# Minibinder design against a Rhamnaceae ADP-ribosyl cyclase/cyclic ADP-ribose hydrolase

Target sequence: MTGTESHSLKHDVFLSFRCEDTRTGFTDHLYHALHQKAIDTFRDNEGLERGEAVWPGIKMGIQESRFAIVVLSEKYATSSWCLDEVAKIVKYCNLDRRRTSIPIFYHVEPNHVRNQTGTFGEPFTVKHKDQNVDTVNKWRNALTQVADIEPHWELKQGRVIIH

Starting binder: MASLEELLRRYLRRFRESRRQRRTFVLAFYFPPDSSSPDDDELAIEFVLDLVRELRREYLNAQ

Here is the predicted structure of the unmutated complex.
């Protein structure tokens, strides 16, 4: 084994999610299920209340987590914090093959995330219309990569369907 | 239909194939916009939990 910075993995899972959409429902329930089974989970409550002073801690949390669960919901991409998180998650997964992202398309079409279209893409475009073009392109590239799926499982009518 | 254990085994097989091919393997739990079943959330959470536990075990075994 070679010595790498990835040896500092303090968490099993980093949860990235849009607080407005899922904090009190799906993501809260997922967090508690993981925690109950002793899976060390870093849950970012999306730092609008935390300001820039907490971003180094969030970036470190992503860097120190083996898996990143990304709950992609309708308003996920309206948060620059979420977009910065998914961009960092994708970057670390590309740099370290031992890291894995696990996207969950929660009431959003995977194709709409991949292409930033439809009911997912319209709020993204409107919210960031005045943002720096390079920043928006970075965010688009990250969304495309996190949704670059070949096989996926679809939950339909209480069944998991494999495509 | 397939049990959750059987689906997990299929996922892990595809995951290992994707890693060998240097492709990002993505688990997509897709909840259609018109779905509102609480049972779907519970099922998805159970599967995600089992997946994370198995991936963690595989990582530790590869050390």
């Amino acid at each position: 084994m070679t010595g790498t910075e990835s040896h500092s993995l303090k968490h099993d899972v980093f949860l990235s999610f849009r607080c407005e959409d899922t904090r009190t429902g799906f993501t809260d329930h997922l967090y508690h299920a993981l925690h109950q089974k002793a899976i060390d989970t870093f849950r970012d409550n999306e730092g609008l209340e935390r300001g820039e002073a907490v971003w180094p801690g969030i970036k470190m949390g992503i860097q120190e987590s083996r898996f990143a669960i990304v709950v992609l919901s309708e308003k996920y991409a309206t948060s620059s914090w979420c977009l910065d998180e998914v961009a960092k998650i994708v970057k670390y997964c590309n740099l370290d093959r031992r890291r894995t992202s696990i996207p969950i398309f929660y009431h959003v079409e995977p194709n709409h995330v991949r292409n930033q279209t439809g009911t997912f893409g319209e709020p993204f475009t409107v919210k960031h219309k005045d943002q720096n073009v390079d920043t928006v392109n970075k965010w688009r590239n990250a969304l495309t990569q996190v949704a670059d799926i070949e096989p996926h499982w679809e939950l339909k009518q209480g069944r998991v369907i494999i495509h | 239909m397939a049990s959750l254990e059987e689906l997990l085994r299929r996922y892990l097989r595809r995951f290992r194939e994707s890693r060998r091919q240097r492709r990002t393997f993505v688990l997509a739990f897709y909840f259609p916009p018109d779905s509102s079943s609480p049972d779907d959330d519970e099922l998805a959470i159970e599967f995600v939990l089992d997946l994370v536990r198995e991936l963690r075990r595989e990582y530790l075994n590869a050390q």

All structures and binding outcomes described here were computed, and none was measured experimentally.

## The binder's strands and their neighbors

Trial 1 made A2I/V26W/F31I in the starting binder. Ala2 had no stable contact, Val26 in the first strand touched target Pro103 and Ile149, and Phe31 in the second lay against target Tyr106, His107 and Leu155. The calculation favored the variant, which became the template. Ile2 reached target Trp153 and Val160, Trp26 spread across target Val90, Cys93, Ser101, Val146 and Ile149, and Ile31 met target Phe26, Ile104 and Tyr106. Added nonpolar packing may have helped, though no mutation was isolated.

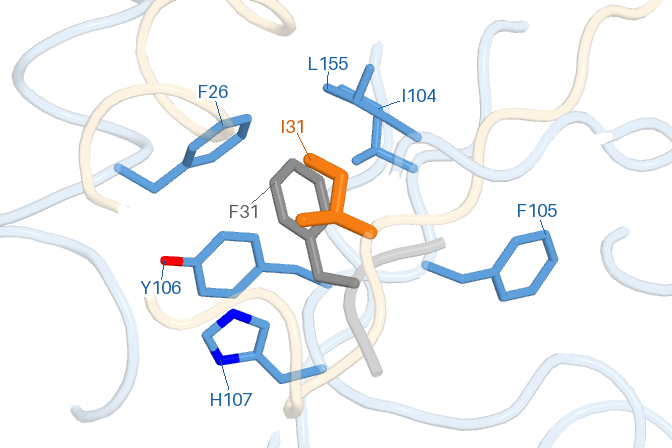
F31I near target Phe26, Ile104 and Tyr106, with the old side chain gray, the new one orange and target residues blue. These views use one predicted model apiece and draw its polar contacts as dashes; the text goes by what most predictions agree on, which may be fewer bonds.

Trial 2 introduced F29L/P33A/V48R. Binder Phe29 had touched target Trp153 and Leu155 while pairing its backbone with Pro103 and Phe105. Pro33 rested on target His107, and Val48, in the second helix, on target Leu30. This set was strongly disfavored, and no reliable pose emerged. Placing a charged arginine against a nonpolar surface was one plausible cause.

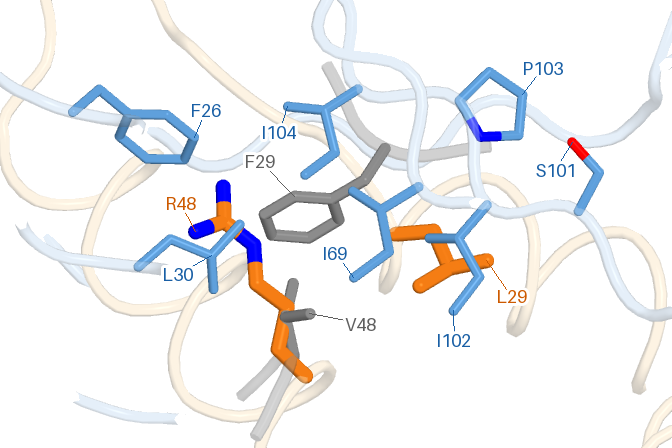
F29L and V48R laid onto the earlier pose, near target Leu30, Ile102 and Ile104.

In trial 3, I31V/V52I/Y59I, binder Ile31 started against target Phe26, Ile104 and Tyr106, and Val52 against target Ile39 and Phe67. Tyr59 had hydrogen bonds to target Arg98 and Thr100. The calculation had no preference, so the template stayed. Val31 kept its backbone pairing with less packing, Ile59 lost the hydrogen bonds, and Ile52 added target Val13, Ile69 and Ile102. Gains and losses may have canceled.

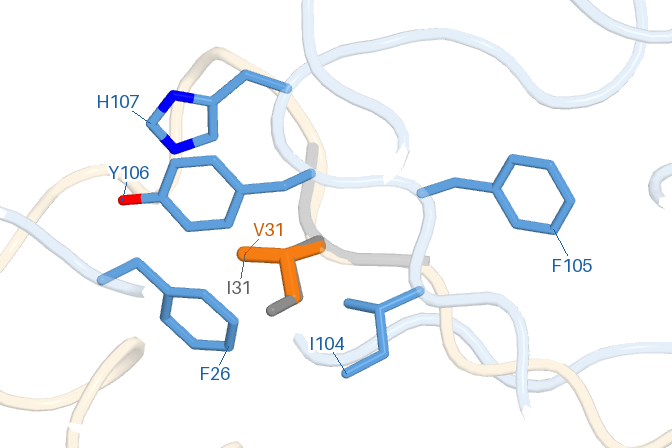
I31V beside target Phe26, Ile104 and Tyr106.

Trial 4 tested W26S/A28V/P33Y. Binder Trp26 had covered the target patch around Val90 and Val146, Ala28 touched target Ile149, and Pro33 touched target His107. The result was level with the template. Ser26 only grazed the target, Val28 added target Phe105, and Tyr33 stayed on His107. The large ring was apparently dispensable, at least in this combination.

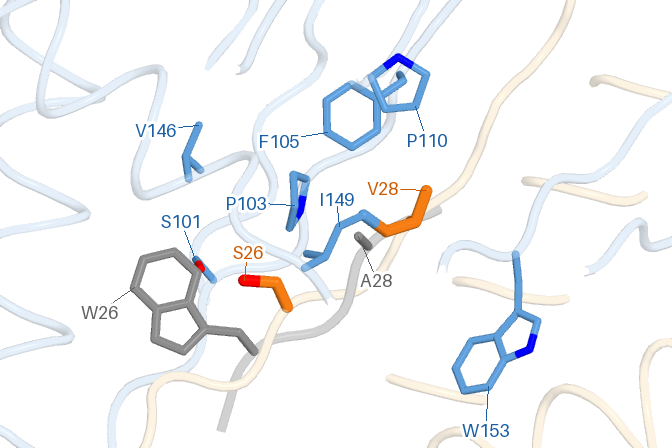
W26S and A28V near target Phe105, Val146 and Ile149.

Trial 5 was R14P alone, in the first helix, where binder Arg14 had touched target Pro151 and hydrogen-bonded to the Glu150 backbone. It was neither favored nor disfavored. Pro14 made no lasting contact, suggesting that the arginine contributed little, although proline usually strains a helix.

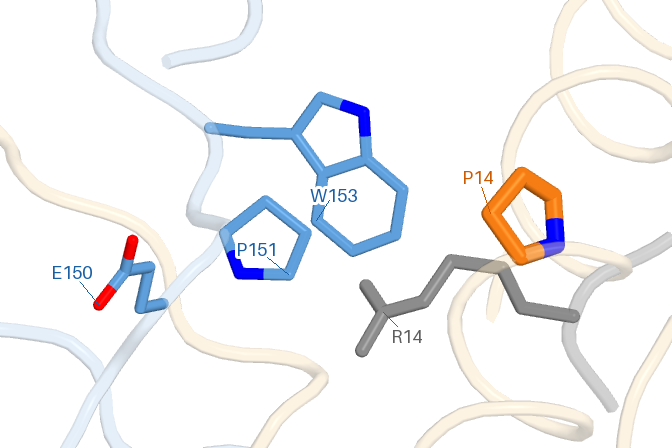
R14P near target Glu150, Pro151 and Trp153.

Trial 6 made F25A, at a first-strand position where the binder's phenylalanine lay on target Thr100. Favored by the calculation, this became the template. Ala25 scarcely reached Thr100, while binder Tyr11 gained target Pro151, His152 and Ile162. Removing the ring may have let the binder settle differently, since the alanine's own contacts did not explain the gain.

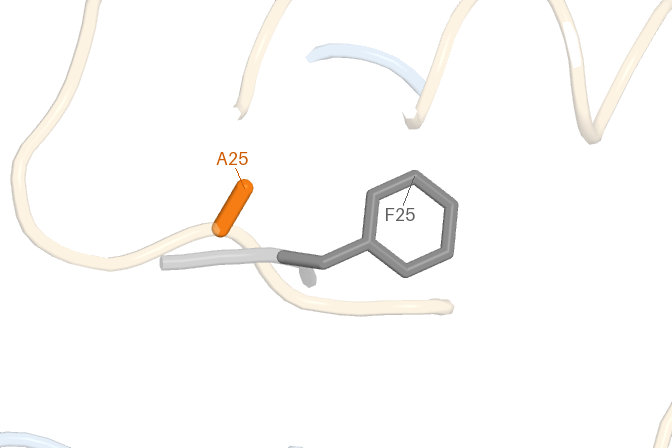
F25A with the old binder laid onto the new pose and no target residue close enough to draw.

Trial 7 combined W26F/R56L/Y59V. Binder Trp26 had lain across target Val90, Cys93, Pro103 and Val146, Arg56 formed a salt bridge with target Asp12, and Tyr59 touched target Arg66. The calculation was indifferent. Phe26 covered a smaller patch, and Leu56 and Val59 both met target Phe67. Nonpolar contact perhaps made up for the lost salt bridge.

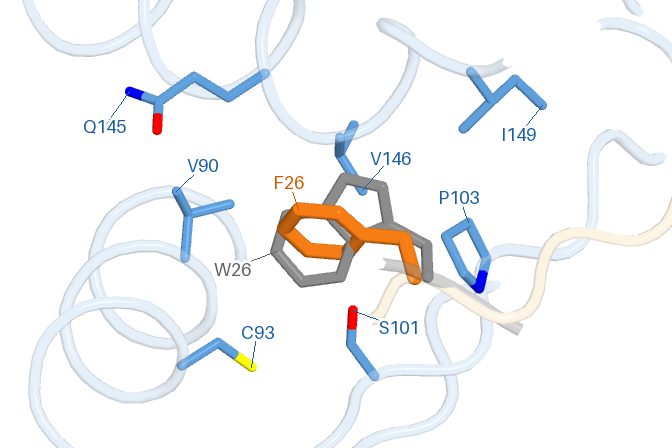
W26F among target Val90, Ser101, Pro103 and Val146.

Trial 8 tested Y30W in the second strand. Binder Tyr30 had hydrogen-bonded to target Glu109 and packed against Pro110 and Glu154. The mutation was disfavored. Trp30 added target Phe105 and His152 and bonded to the Val108 backbone, but the Glu109 hydrogen bond disappeared, as did bonds from binder Arg22 and Arg23 to target Arg97. On this template, the losses seemingly outweighed the extra packing.

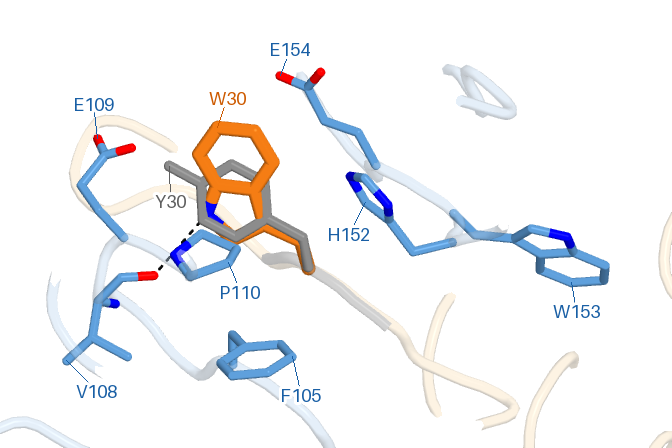
Y30W near target Phe105, Val108, Glu109 and Pro110.

Trial 9 made T24G/Y30W/L49V. Binder Thr24, just before the first strand, had brushed target Asn94 and Arg97. Tyr30 held its bond to target Glu109, and Leu49 touched target Ala33, Leu34 and Lys37. The calculation favored this combination, making it the template. Gly24 formed a backbone hydrogen bond with target Cys93, binder Ala25 gained one with target Arg99, and Val49 kept the leucine's partners. Trp30 sat much as in trial 8. Because Y30W alone had been disfavored, the gain probably depended on its companions, perhaps through glycine's flexibility.

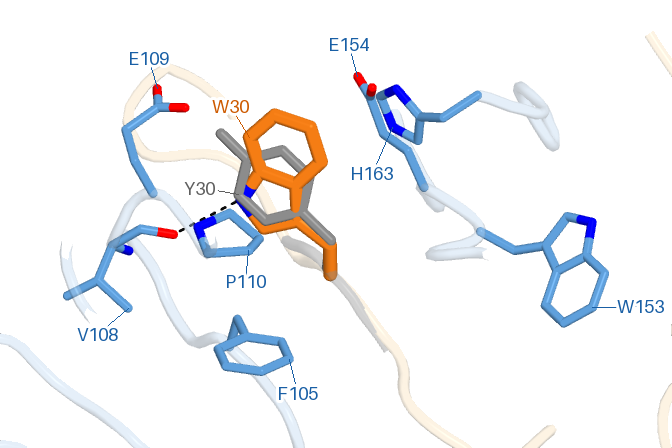
Y30W near target Phe105, Glu109, Pro110 and His163.

## The flanking helices and loops

Trial 10 introduced L7Y/F29Q/R56Y. Binder Leu7, in the first helix, had touched target Trp153 and Val160. Phe29 lay on target Ile102, and Arg56 paired with target Asp12. The variant was heavily disfavored. The pose shifted, Tyr7 had no stable partner, Gln29 left Ile102, and Tyr56 could not form the salt bridge. Backbone bonds at binder positions 24 and 25 also went, suggesting that the first strand had loosened.

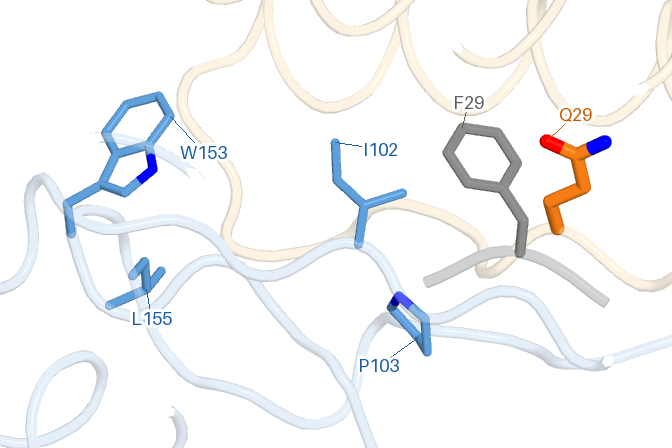
F29Q near target Ile102, Pro103, Trp153 and Leu155.

Trial 11 was L7F/D41L/V48T. Binder Leu7 had rested on target Trp153 and Val160. In the second helix, Asp41 hydrogen-bonded to target Tyr106 and Val48 lightly touched target Leu30. The calculation disfavored the set. Phe7 added target Leu155 and Thr48 packed on Leu30, but Leu41 made only glancing contacts. Leucine's side chain cannot accept the tyrosine's hydrogen bond, a possible source of the penalty.

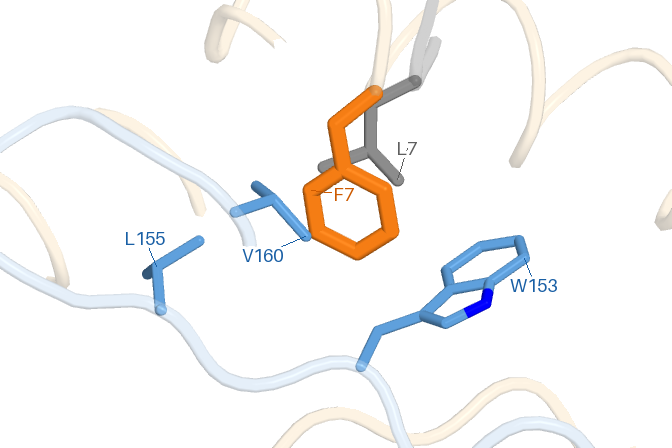
L7F beside target Trp153, Leu155 and Val160.

Trial 12 made R22G, in a binder loop where Arg22 sat near the similarly charged target Arg97. The calculation registered essentially no change. Gly22 hardly touched Arg97. Any repulsion between these flexible side chains had probably been mild.

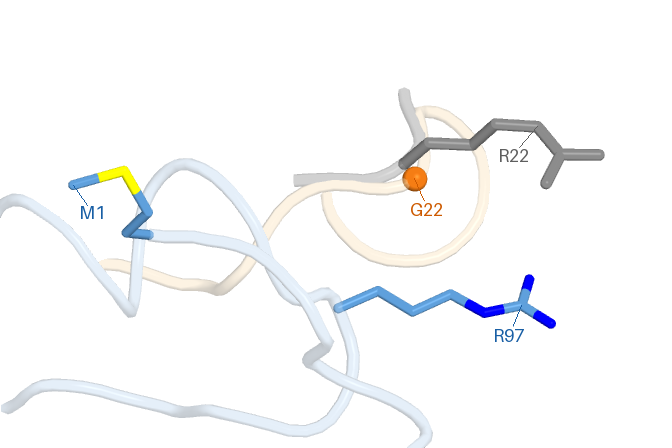
R22G near target Arg97 and Met1.

Trial 13 tested F29W/D40I/L55I. Binder Phe29 had packed on target Ile102, Asp40 hydrogen-bonded to the backbone of target Gln157 and Gly158, and Leu55 touched target Phe67. This was disfavored by a wide margin. The binder adopted a different pose, with Trp29 on target Ile162 and its backbone pairing gone. Ile40 lost the hydrogen bonds, while Ile55 stayed on Phe67. The larger ring or the missing aspartate could have displaced the binder.

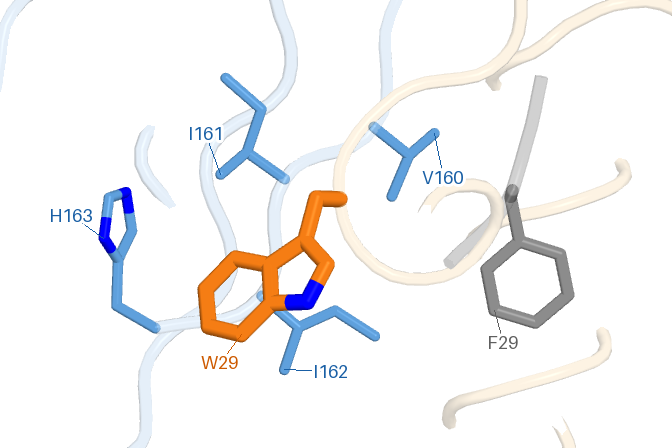
F29W with the old binder laid onto the new pose, near target Val160, Ile162 and His163.

In trial 14, R14V replaced the binder arginine that touched target Glu150 and Pro151. The calculation rated it about equal to the template. Val14, like the earlier proline, found no stable partner, again implying that this position mattered little.

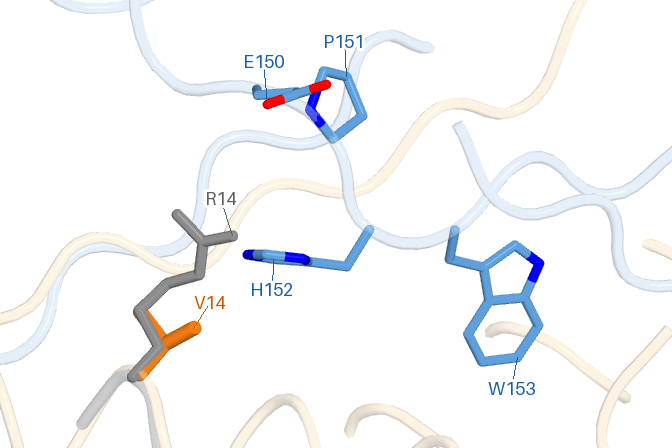
R14V near target Glu150, Pro151 and His152.

Trial 15 combined I2L/R22Y/F29W. Binder Ile2 had touched target Val160 and Ile162, Arg22 was near target Arg97, and Phe29 was on target Ile102. The variant was disfavored. In a shifted pose, Leu2 only skimmed target Gln157 and Tyr22 met target Glu150. Trp29 kept its backbone pairing but lay against target Arg159 and Val160, hinting that it fitted poorly in the phenylalanine's place.

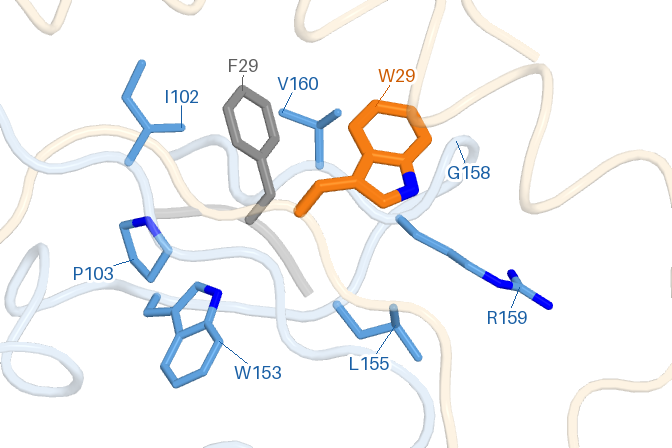
F29W near target Ile102, Arg159 and Val160.

Trial 16 made Y11S/R14E/D41L. Binder Tyr11 had packed on target Trp153, Arg14 bonded to the target Glu150 backbone, and Asp41 bonded to target Tyr106. The calculation disfavored these mutations. Ser11 still touched Trp153, Glu14 kept only target Pro151, and Leu41 kept only target Phe26. As in trial 11, the lost Tyr106 bond was a suspect, though the smaller serine or new negative charge could also have contributed.

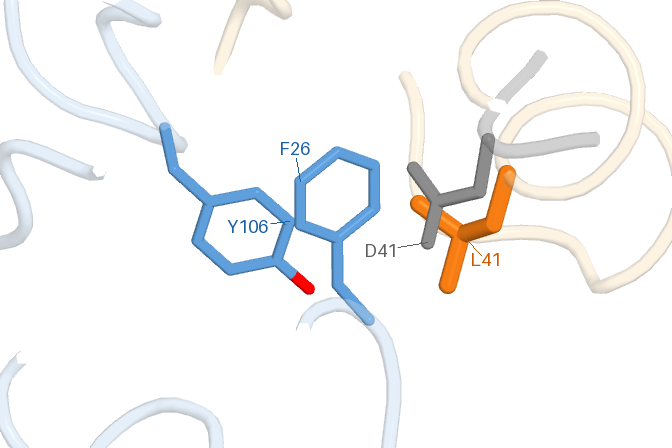
D41L beside target Phe26 and Tyr106.

## Strand pairing and the second helix

Trial 17 introduced I2M/A25P/V52I. Binder Ile2 had touched target Val160 and Ile162, Ala25 paired its backbone with target Arg99 and Ser101, and Val52 met target Ile39 and Phe67. The set was sharply disfavored. The pose moved, Met2 had no stable contact, and Pro25 lay unpaired against target Val146 and Ile149. Ile52 kept the valine's partners. Proline lacks the backbone NH used in strand pairing, making it the likeliest cause.

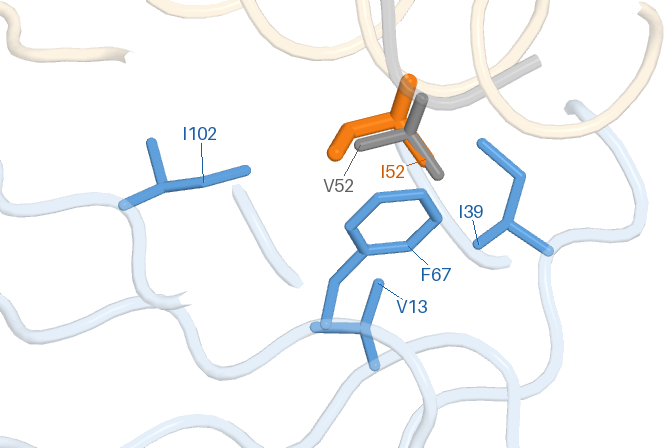
V52I near target Val13, Ile39, Phe67 and Ile102.

Trial 18 tested F29I/D40H/R56Y. Binder Phe29 had rested on target Ile102, Asp40 bonded to target Gln157 and Gly158, and Arg56 was salt-bridged to target Asp12. The calculation disfavored the variant. Ile29 preserved the packing and pairing, His40 lost the Gly158 bond, and Tyr56 offered Asp12 an uncharged hydrogen bond. Binder Tyr59 also lost its bonds to target Arg98 and Arg99, so several small losses may have added up.

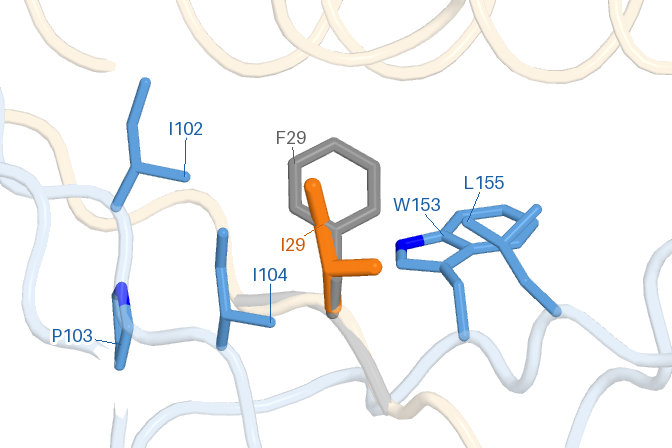
F29I near target Ile102, Pro103 and Ile104.

Trial 19 was A25Q/F29Y/R56Y. Binder Ala25 had paired with target Arg99 and Ser101, Phe29 touched target Ile102, and Arg56 engaged target Asp12. The calculation strongly disfavored it. The pose shifted, leaving Gln25 without a stable contact, Tyr29 against target Arg159, and Tyr56 on target His11 and Phe67. Extra bulk at position 25 would fit the earlier preference for alanine over phenylalanine, but the effects could not be separated.

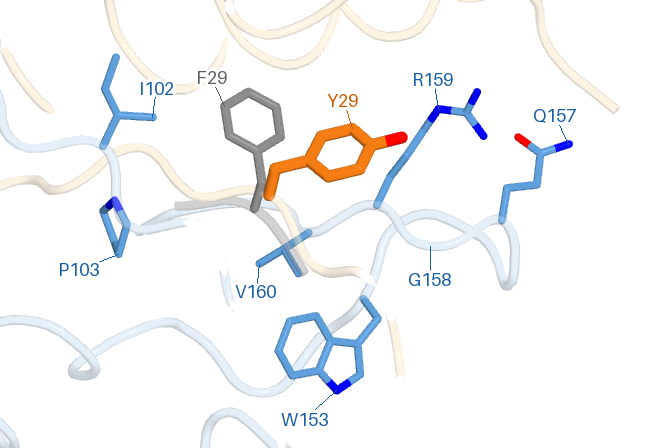
F29Y near target Ile102, Trp153 and Arg159.

## The resulting complex

The best design was the template from trial 9, carrying A2I/T24G/F25A/V26W/Y30W/F31I/L49V. The calculation favored it far above the starting binder, and its interface was predicted with confidence.

Final binder: MISLEELLRRYLRRFRESRRQRRGAWLAFWIPPDSSSPDDDELAIEFVVDLVRELRREYLNAQ

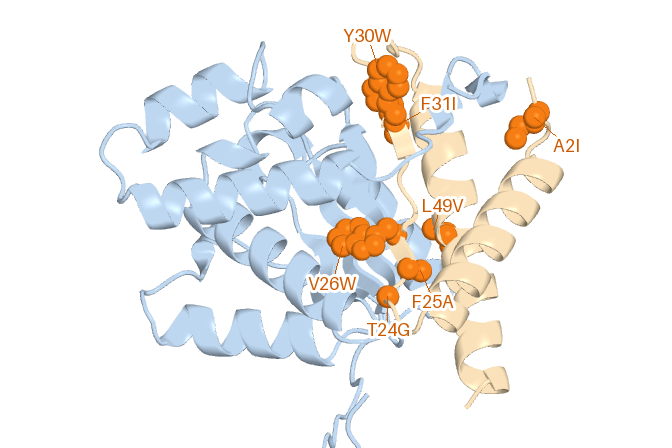
The whole final complex, with the target pale blue, the binder pale orange and side chains that differ from the start as orange spheres.

## What the target wants from a binder

The predictions favored an interface built on backbone pairing, with binder positions 24 to 31 bonded to target Cys93, the Arg99 to His107 stretch, Trp153 and Leu155. Small residues suited the start of this binder segment: alanine at 25 helped on its own, and glycine at 24 came with a favored set. Phenylalanine was the safest choice at 29, against target Ile102. Every variant that replaced it was disfavored, although all carried other mutations.

Binder position 31 accepted a branched nonpolar residue, and 26 took tryptophan without clearly requiring it. Tryptophan at 30 was favored only together with T24G/L49V.

On the flanks, the preferred models had nonpolar binder residues at 2 and 7 against target Val160, and at 45, 49, 52 and 55 along the target surface from Phe26 to Ile39 and Phe67. They retained binder Asp40 and Asp41, bonded to the target's Gln157 and Gly158 backbone and to Tyr106. Binder positions 14 and 22 were tolerant, and 56 and 59 accepted aliphatic replacements in combination.

The predictions argued against proline or a large side chain at binder position 25 and, less directly, against replacing Phe29, removing either aspartate or putting a charge at 48.